Changing a minibinder against a DUF6984 protein

The surface our binder covers is mostly strands and loops, with exposed aromatic and aliphatic side chains among several acidic ones. It belongs to a DUF6984 domain-containing protein from Betaproteobacteria. Every structure and outcome here comes from computation, not laboratory measurement.

The target: MRTLLDDEIPLLRRLLVLGGRQERTDHLLIEPLADGGMGSFRIGEFAAVRKLGYTAAEVHFSDADGILVTAVLNVDTQDQLFEVDVWKVDFSSLQRWPIEGAMASVPSSPLLLRTGSPPSEL

The starting binder, 71 residues in four helices: NAIERAYRQLEALGLSAELREVLRLYNRVKFSGGNEEEARARQKRLERFMSEEEIEALAERVKAKAKEMRQ

A model of the two together, with the target as the first chain:
């Protein structure tokens, strides 16, 4: 685990604001995910029982090669920050982290993540 | 500008909010780093919406279209 690199902070900070989250970034521990170099990272402890809960926010930006990148802030079922999931739409590696002001905010689709539990689990 | 470019790419690729969520989950399954429990959980969420074959076909179409947009 490590703290955030300076280049990673603008993305997470923007996602936190859009998601109505109050967590600070300056001591947050993360672990980069093996994702073909797209830059996704897990936030906090890697407990075996942490489960994906819902998506708090989504942004989009253009990589250095002009290709669209989507990034979301996911939160676990215990309402703790879970991961930043970065997906470049041609499935290639991320070349450049976005700066503040270079990110578009768009509506996410929380229905898939909000309805991730079948109704019988009331 | 860069924001308009992002919106145009979303439209050109046909990436509705639902399809983006499907493809992000697919990407995570593909690159889960050998964590079988996590991969299986994400796969289970995906199967509520599309078969694996449909998702793979969608991913290949999106990848192909995105390559046409590279600068």
């Amino acid at each position: 685990m490590r703290t955030l690199l300076d280049d990673e902070i603008p993305l997470l900070r923007r996602l936190l604001v859009l998601g109505g989250r109050q967590e600070r970034t300056d001591h947050l521990l993360i672990e980069p995910l093996a994702d073909g170099g797209m830059g996704s990272f897990r936030i906090g402890e890697f407990a075996a029982v942490r489960k994906l809960g819902y998506t708090a926010a989504e942004v989009h930006f253009s990589d250095a090669d002009g290709i669209l990148v989507t990034a979301v802030l996911n939160v676990d079922t215990q309402d703790q920050l879970f991961e930043v999931d970065v997906w470049k739409v041609d499935f290639s590696s991320l070349q450049r982290w976005p700066i503040e002001g270079a990110m578009a905010s768009v509506p996410s689709s929380p229905l898939l993540l909000r309805t991730g539990s079948p109704p019988s689990e009331l | 500008n860069a924001i308009e470019r992002a919106y145009r790419q979303l439209e050109a690729l046909g990436l509705s909010a639902e399809l983006r969520e499907v493809l992000r989950l697919y990407n995570r399954v593909k690159f889960s780093g050998g964590n079988e429990e996590e991969a299986r959980a994400r796969q289970k969420r995906l199967e509520r919406f599309m078969s694996e074959e449909e998702i793979e076909a969608l991913a290949e179409r999106v990848k192909a279209k995105a390559k046409e947009m590279r600068q």

Helix 1 lies across target H60 and L68, helix 2 crosses target W87, helix 3 reaches target R42 and L112, and helix 4 follows the target's V89–F91 loop. Each design changes the best design so far, initially this starting binder, and is compared with it.

Q: Would you expect L23G/A66L to destabilise the binder–target complex?

A: Yes, the complex is likely much less stable. Binder L23, on helix 2, rests against target W87, and A66, on helix 4, against target V89 and D90. The variant cannot be placed reliably. Glycine may uncover the tryptophan and loosen the helix, or leucine may crowd the loop.

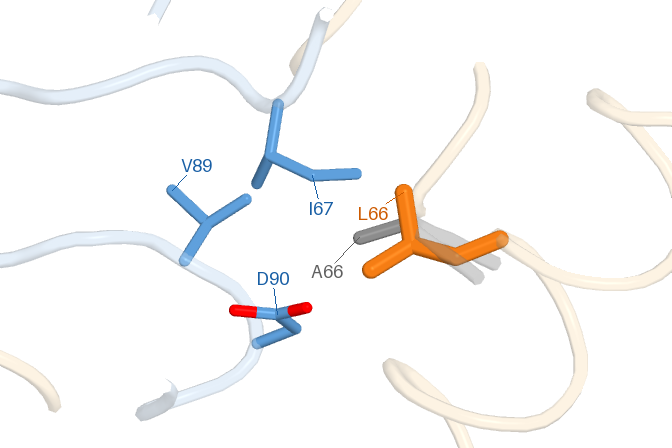
A66L near target I67, V89 and D90, with the old side chain gray, the new one orange and target residues blue. The close-ups each come from a single predicted structure, whose polar contacts are dashed; the text follows the consensus of the predictions, so the two can differ.

Q: Is there any binding benefit from F49V/A66G?

A: Yes, a predicted benefit, and both changes are carried forward. Position 49, on helix 3, now only brushes target L112, and position 66 trades packing against target V89 and D90 for light contact with I67 and D90. The binder shifts, its I3 moving from target A104 to F61 and M103. Smaller side chains may let it settle differently.

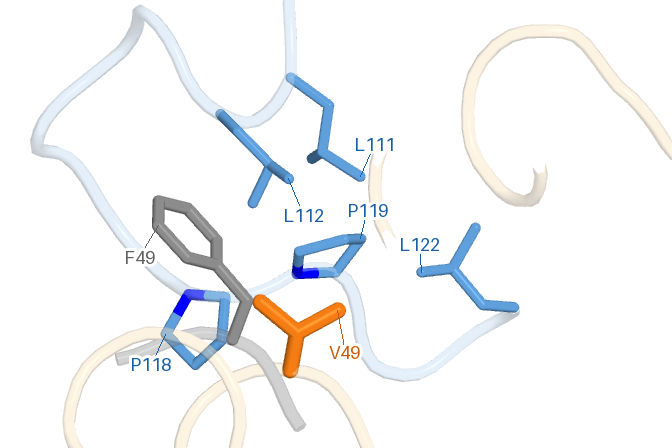
F49V near target L111, L112 and P118.

Q: Is the R24K/V49M/R70M variant worse at binding than the best design so far?

A: Yes, it is predicted to be far worse, with no dependable placement. Binder R24, on helix 2, lies against target V72 and W87 and pairs with D85. Binder R70, in the tail, pairs with target D65 and D90. Lysine lacks arginine's broad hydrogen-bonding head and methionine has no charge, so either could hurt, as could added length at 49 beside target L112.

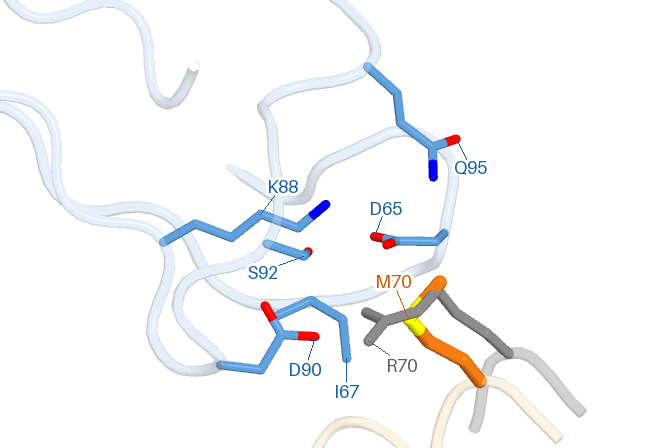
R70M near target D65, K88, D90 and S92.

Q: Would you expect I3A/F31N to destabilise the complex?

A: No, the complex is likely stabilised, and we keep both. Alanine only grazes target G101–A104, while loop residue 31 leaves target A34 but stays on D35. The binder shifts again: A2 meets target A102, A6 meets target F61, and Q9 hydrogen-bonds to target S62. Less bulk at 3 may allow this seating, and asparagine may suit its polar neighbour.

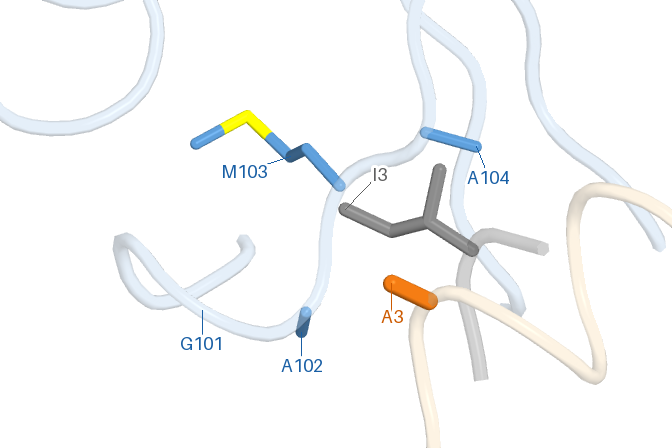
I3A near target G101–A104, with the old binder laid onto the new pose.

Q: Any binding benefit from A2F/A6S?

A: None. The pair is a large predicted liability. On helix 1, phenylalanine spreads over target H60, F61, S62 and A104 instead of A102, and serine replaces packing against target H60 and F61 with a hydrogen bond to H60. Binder Q9 loses target S62 and binder L10 loses target H60, suggesting that the new contacts unseat the helix.

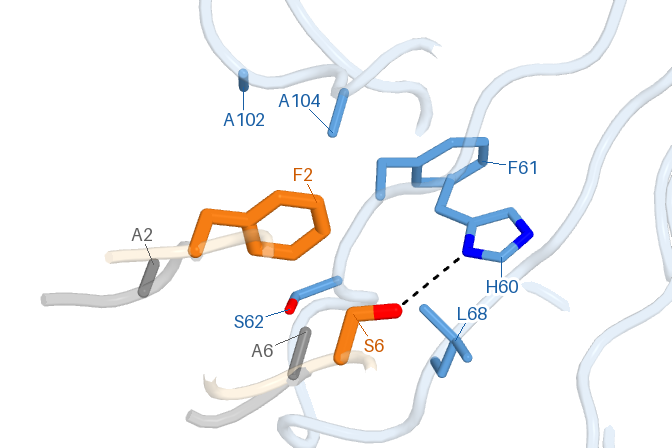
A2F/A6S near target H60, F61 and S62, with the old binder laid onto the new pose.

Q: Does L10V/K63N bind worse than the best design so far?

A: Yes, far worse in the prediction. Valine on helix 1 still reaches target H60 and L68, while position 63, on helix 4, keeps target D90 but loses F91. Binder L13 also leaves target V89. Shorter side chains may fill these sites less well, though neither change can be blamed alone.

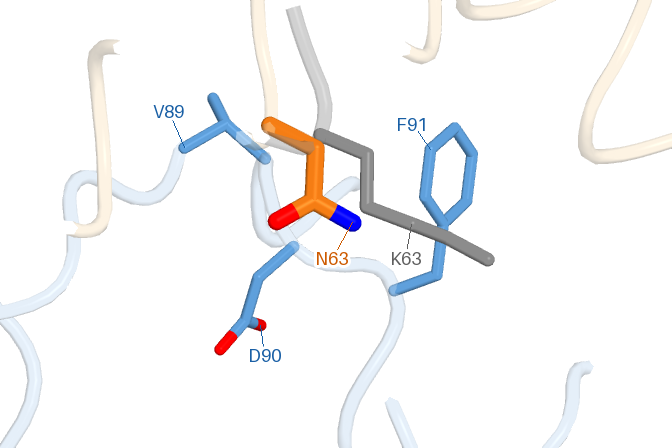
K63N near target V89, D90 and F91.

Q: Would you expect A3L/L10Y to destabilise the complex?

A: Yes, it is likely destabilised a great deal. Tyrosine keeps leucine's partners and adds hydrogen bonds to target H60 and T70. Yet position 3 slides toward target S105 and V106, and binder A2, A6 and Q9 lose target A102, F61 and S62. Extra bulk probably displaces helix 1.

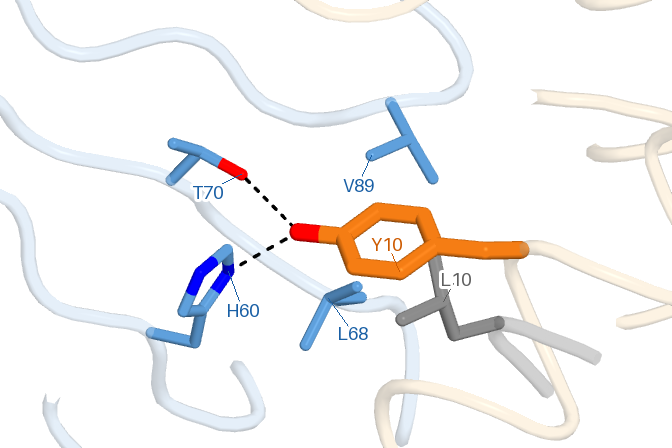
L10Y near target H60, L68 and T70, with the old binder laid onto the new pose.

Q: Does L10I/E37L bring any binding benefit?

A: None, it is a predicted liability. Isoleucine touches target H60 and L68 as leucine does, and position 37, on helix 3, has no lasting target contact either way. The contacts don't explain the decline, although isoleucine, like valine, branches near the backbone and generally suits helices less well.

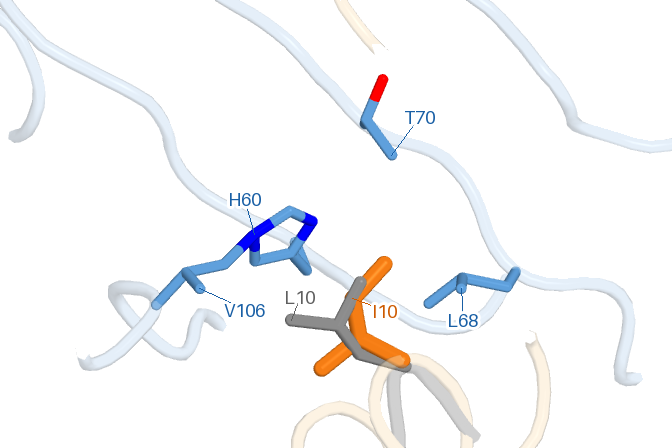
L10I near target H60, L68 and T70.

Q: Is E18M/R70L worse at binding than the best design so far?

A: Yes, its computed binding is much worse. Position 18, on helix 2, stays against target L112. Leucine at 70 touches target G66 and I67 but forfeits the salt bridges to D65 and D90, and binder M69 and Q71 lose contacts too. Without its positive charge, the tail may lose its anchor.

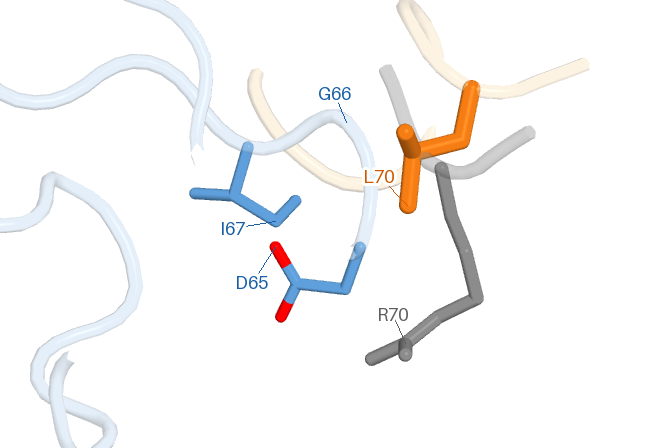
R70L near target D65, G66 and I67, with the old binder laid onto the new pose.

Q: Would you expect N31F/G66A to destabilise the complex?

A: Yes, restoring these starting residues likely destabilises it. Phenylalanine adds target A34 and G36, and alanine sits more fully against target V89 and D90. However, helix 1 again loses contacts with target A102, F61 and S62. Closer local packing may come at the expense of overall fit.

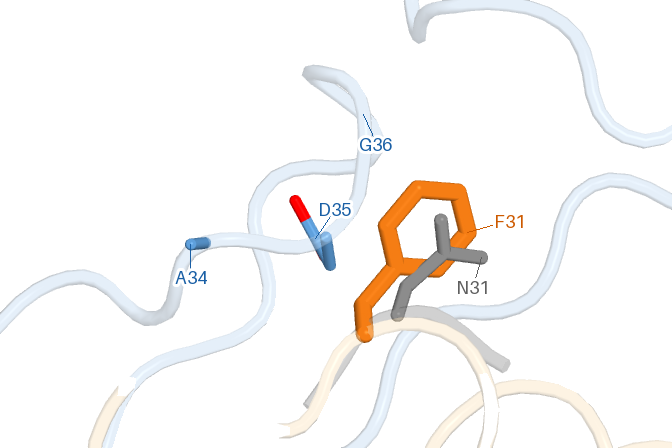
N31F near target A34, D35 and G36.

Q: Any binding benefit from Y7A/E38D/A41E?

A: Yes, a predicted benefit, so all three go forward. Position 7, on helix 1, skims target A104 before and after. On helix 3, aspartate preserves the salt bridge to target R42, and position 41 still has no regular partner. The contacts leave the gain unexplained, though extra negative charge near that arginine could help.

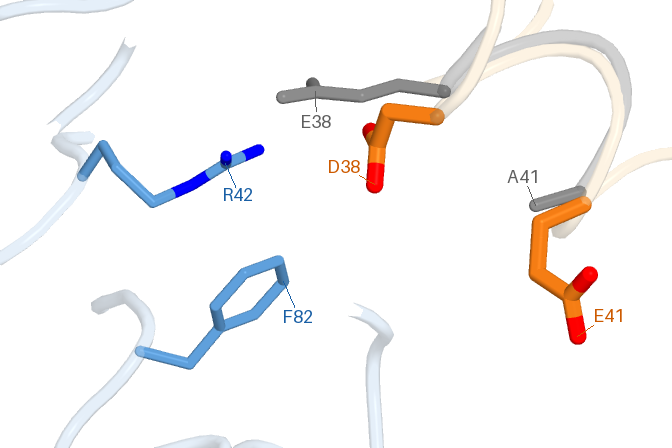
E38D/A41E near target R42 and F82.

Q: Is the A3F/Q71N variant a poorer binder than the best design so far?

A: Yes, it is predicted to be poorer. The last binder residue keeps its backbone hydrogen bond to target D65, and its packing moves from G66 to D65. Phenylalanine settles on target S105, while binder A2 and A6 lose target A102, H60 and F61. Again, bulk at 3 seems to disturb helix 1.

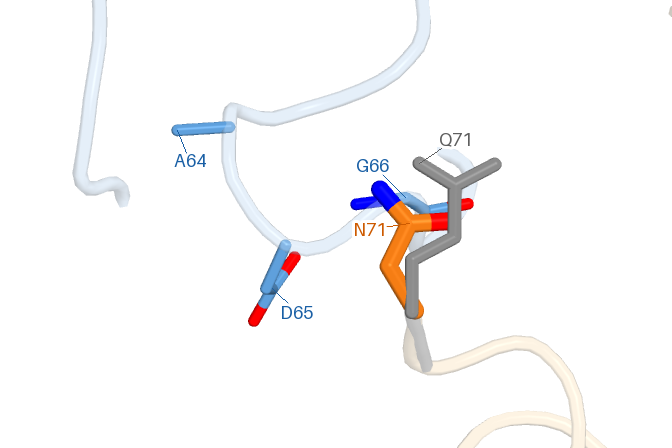
Q71N near target A64, D65 and G66.

Q: Would you expect A3I/D38E to destabilise the complex?

A: Yes, a large loss of stability is expected. Either acid at 38 pairs with target R42. Isoleucine merely brushes target A104, and binder A2, Q9 and L10 lose target A102, S62 and H60. That points toward position 3 without isolating it.

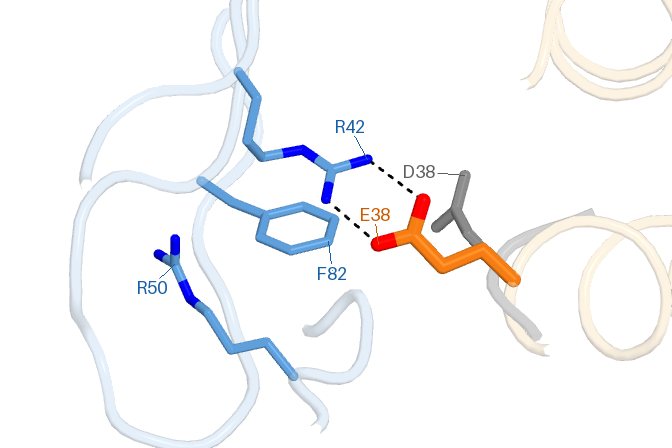
D38E near target R42, R50 and F82.

Q: Is there a binding benefit from A7G/G33S?

A: No benefit and no harm are predicted, so the best design so far stays. Position 7 still skims target A104, and loop residue 33 adds a faint touch of target F46 to that of A34. Neither position seems to bear much load. Elsewhere, binder R28 gains salt bridges while Y26 leaves target F91.

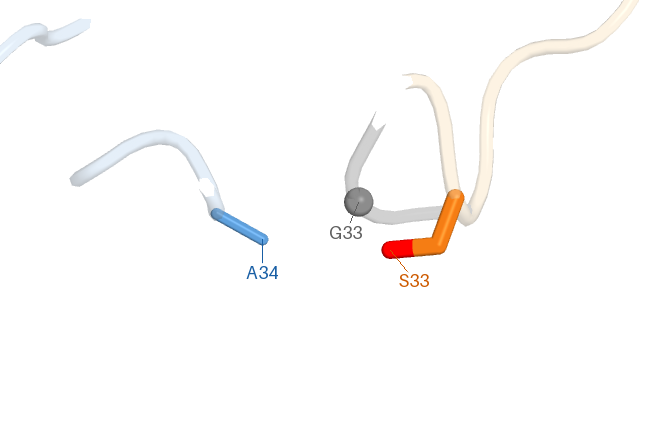
G33S near target A34.

Q: Is L15F/A17L worse at binding than the best design so far?

A: Yes, it is modelled as far worse, and no trustworthy arrangement emerges. Binder L15, in the loop before helix 2, normally leans on target W87, and A17 just reaches target S109. Larger side chains may not fit, but we have no new contacts to check.

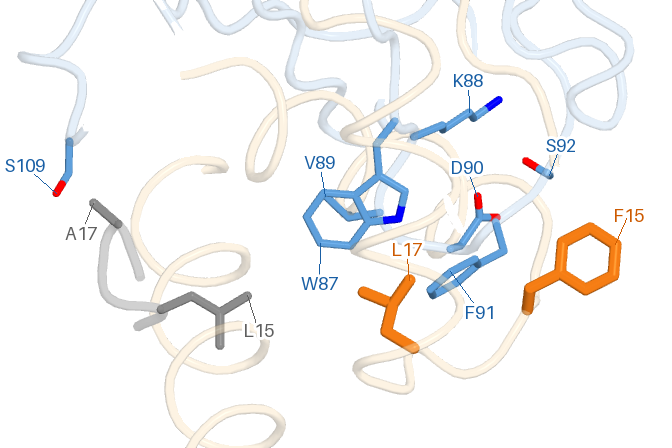
L15F/A17L near target W87, V89 and S109, with the variant laid onto the earlier design's pose.

Q: Would you expect E21F/N31K/M69L to destabilise the complex?

A: Yes, it is likely far less stable. On helix 2, position 21 and its neighbour L25 both leave target L113. On helix 4, leucine only grazes target I67, where flexible methionine covers I67 and L68. Lysine at 31 touches target D35 without forming a salt bridge. Lost nonpolar packing is a plausible cause.

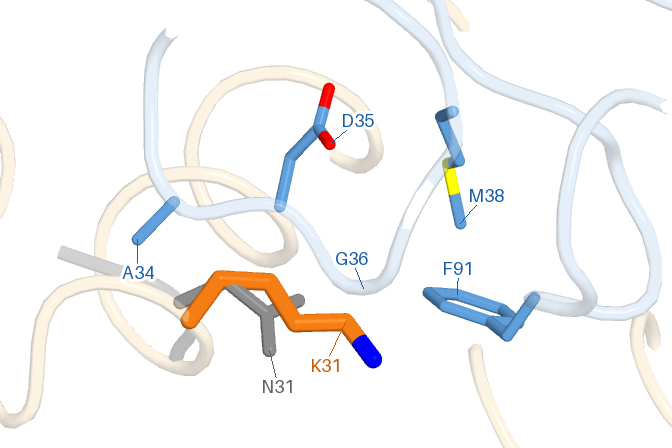
N31K near target A34, D35 and G36.

Q: Any binding benefit from Y26R/K63N?

A: Neither benefit nor harm is predicted, and we leave both behind. On helix 2, arginine touches target F91 more lightly than tyrosine does. Asparagine at 63 this time keeps both target D90 and F91. K63N can therefore be tolerated, which casts suspicion on L10V in the earlier pair, although the surrounding sequence differs.

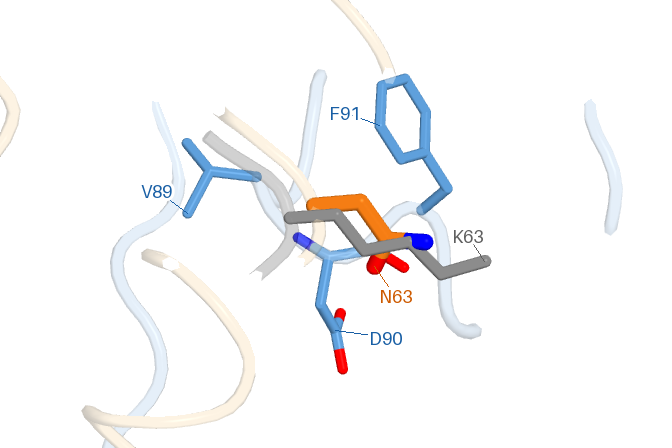
K63N beside target V89, D90 and F91.

Q: Is A59L/V62A worse at binding than the best design so far?

A: No, their predicted binding is comparable, and the pair is not adopted. On helix 4, position 59 still meets target F91 and position 62 still meets target W87. These sites appear to accept different nonpolar sizes, though the two changes might offset each other.

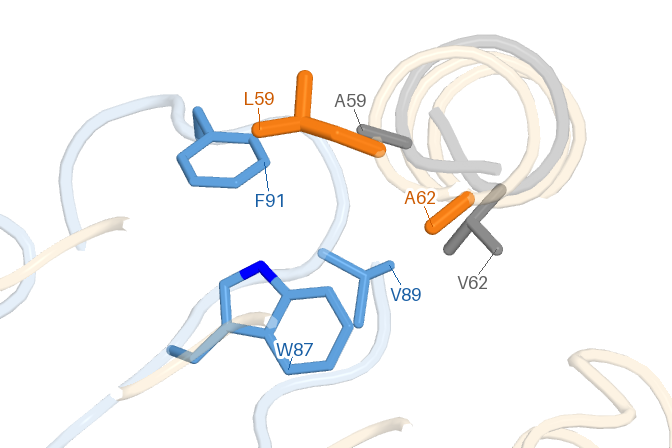
A59L/V62A near target W87, V89 and F91.

The best design overall carries I3A/Y7A/F31N/E38D/A41E/F49V/A66G and is predicted to bind far better than the start, with a confidently modelled interface.

Its sequence: NAAERAARQLEALGLSAELREVLRLYNRVKNSGGNEEDARERQKRLERVMSEEEIEALAERVKAKGKEMRQ

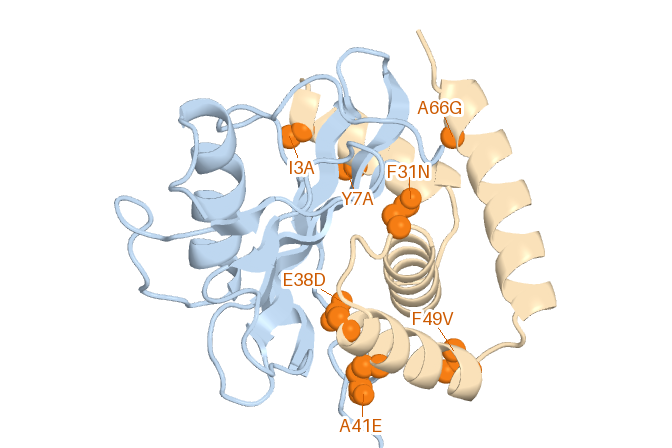
The final complex, with the target pale blue, the binder pale orange and side chains that differ from the start as orange spheres.

So what does this target want? Since changes always come in groups, each preference is an inference. The predictions favor aliphatic side chains around target W87, supplied by binder L15, L23 and V62, and leucine at 10 against target H60 and L68. They favor arginine at 24, reaching target E58 and D85, and at 70, beside target D65 and D90. The best design also keeps an acid at 38 opposite target R42, E21 and L25 against target L113, and M69 over target I67 and L68.

Elsewhere, the predictions favor leaving room: alanine at binder positions 2, 3 and 6, so that helix 1 lies against target F61 and A102 with Q9 reaching target S62, along with a small residue at 7, asparagine at 31, valine at 49 and glycine at 66. Binder positions 26, 33, 59, 62 and 63 look more forgiving. The predictions argue against bulk at the start of helix 1 or around position 15, against stripping away L23 or replacing L10, R24 or R70, and against gaining a local contact that unseats the rest of the binder.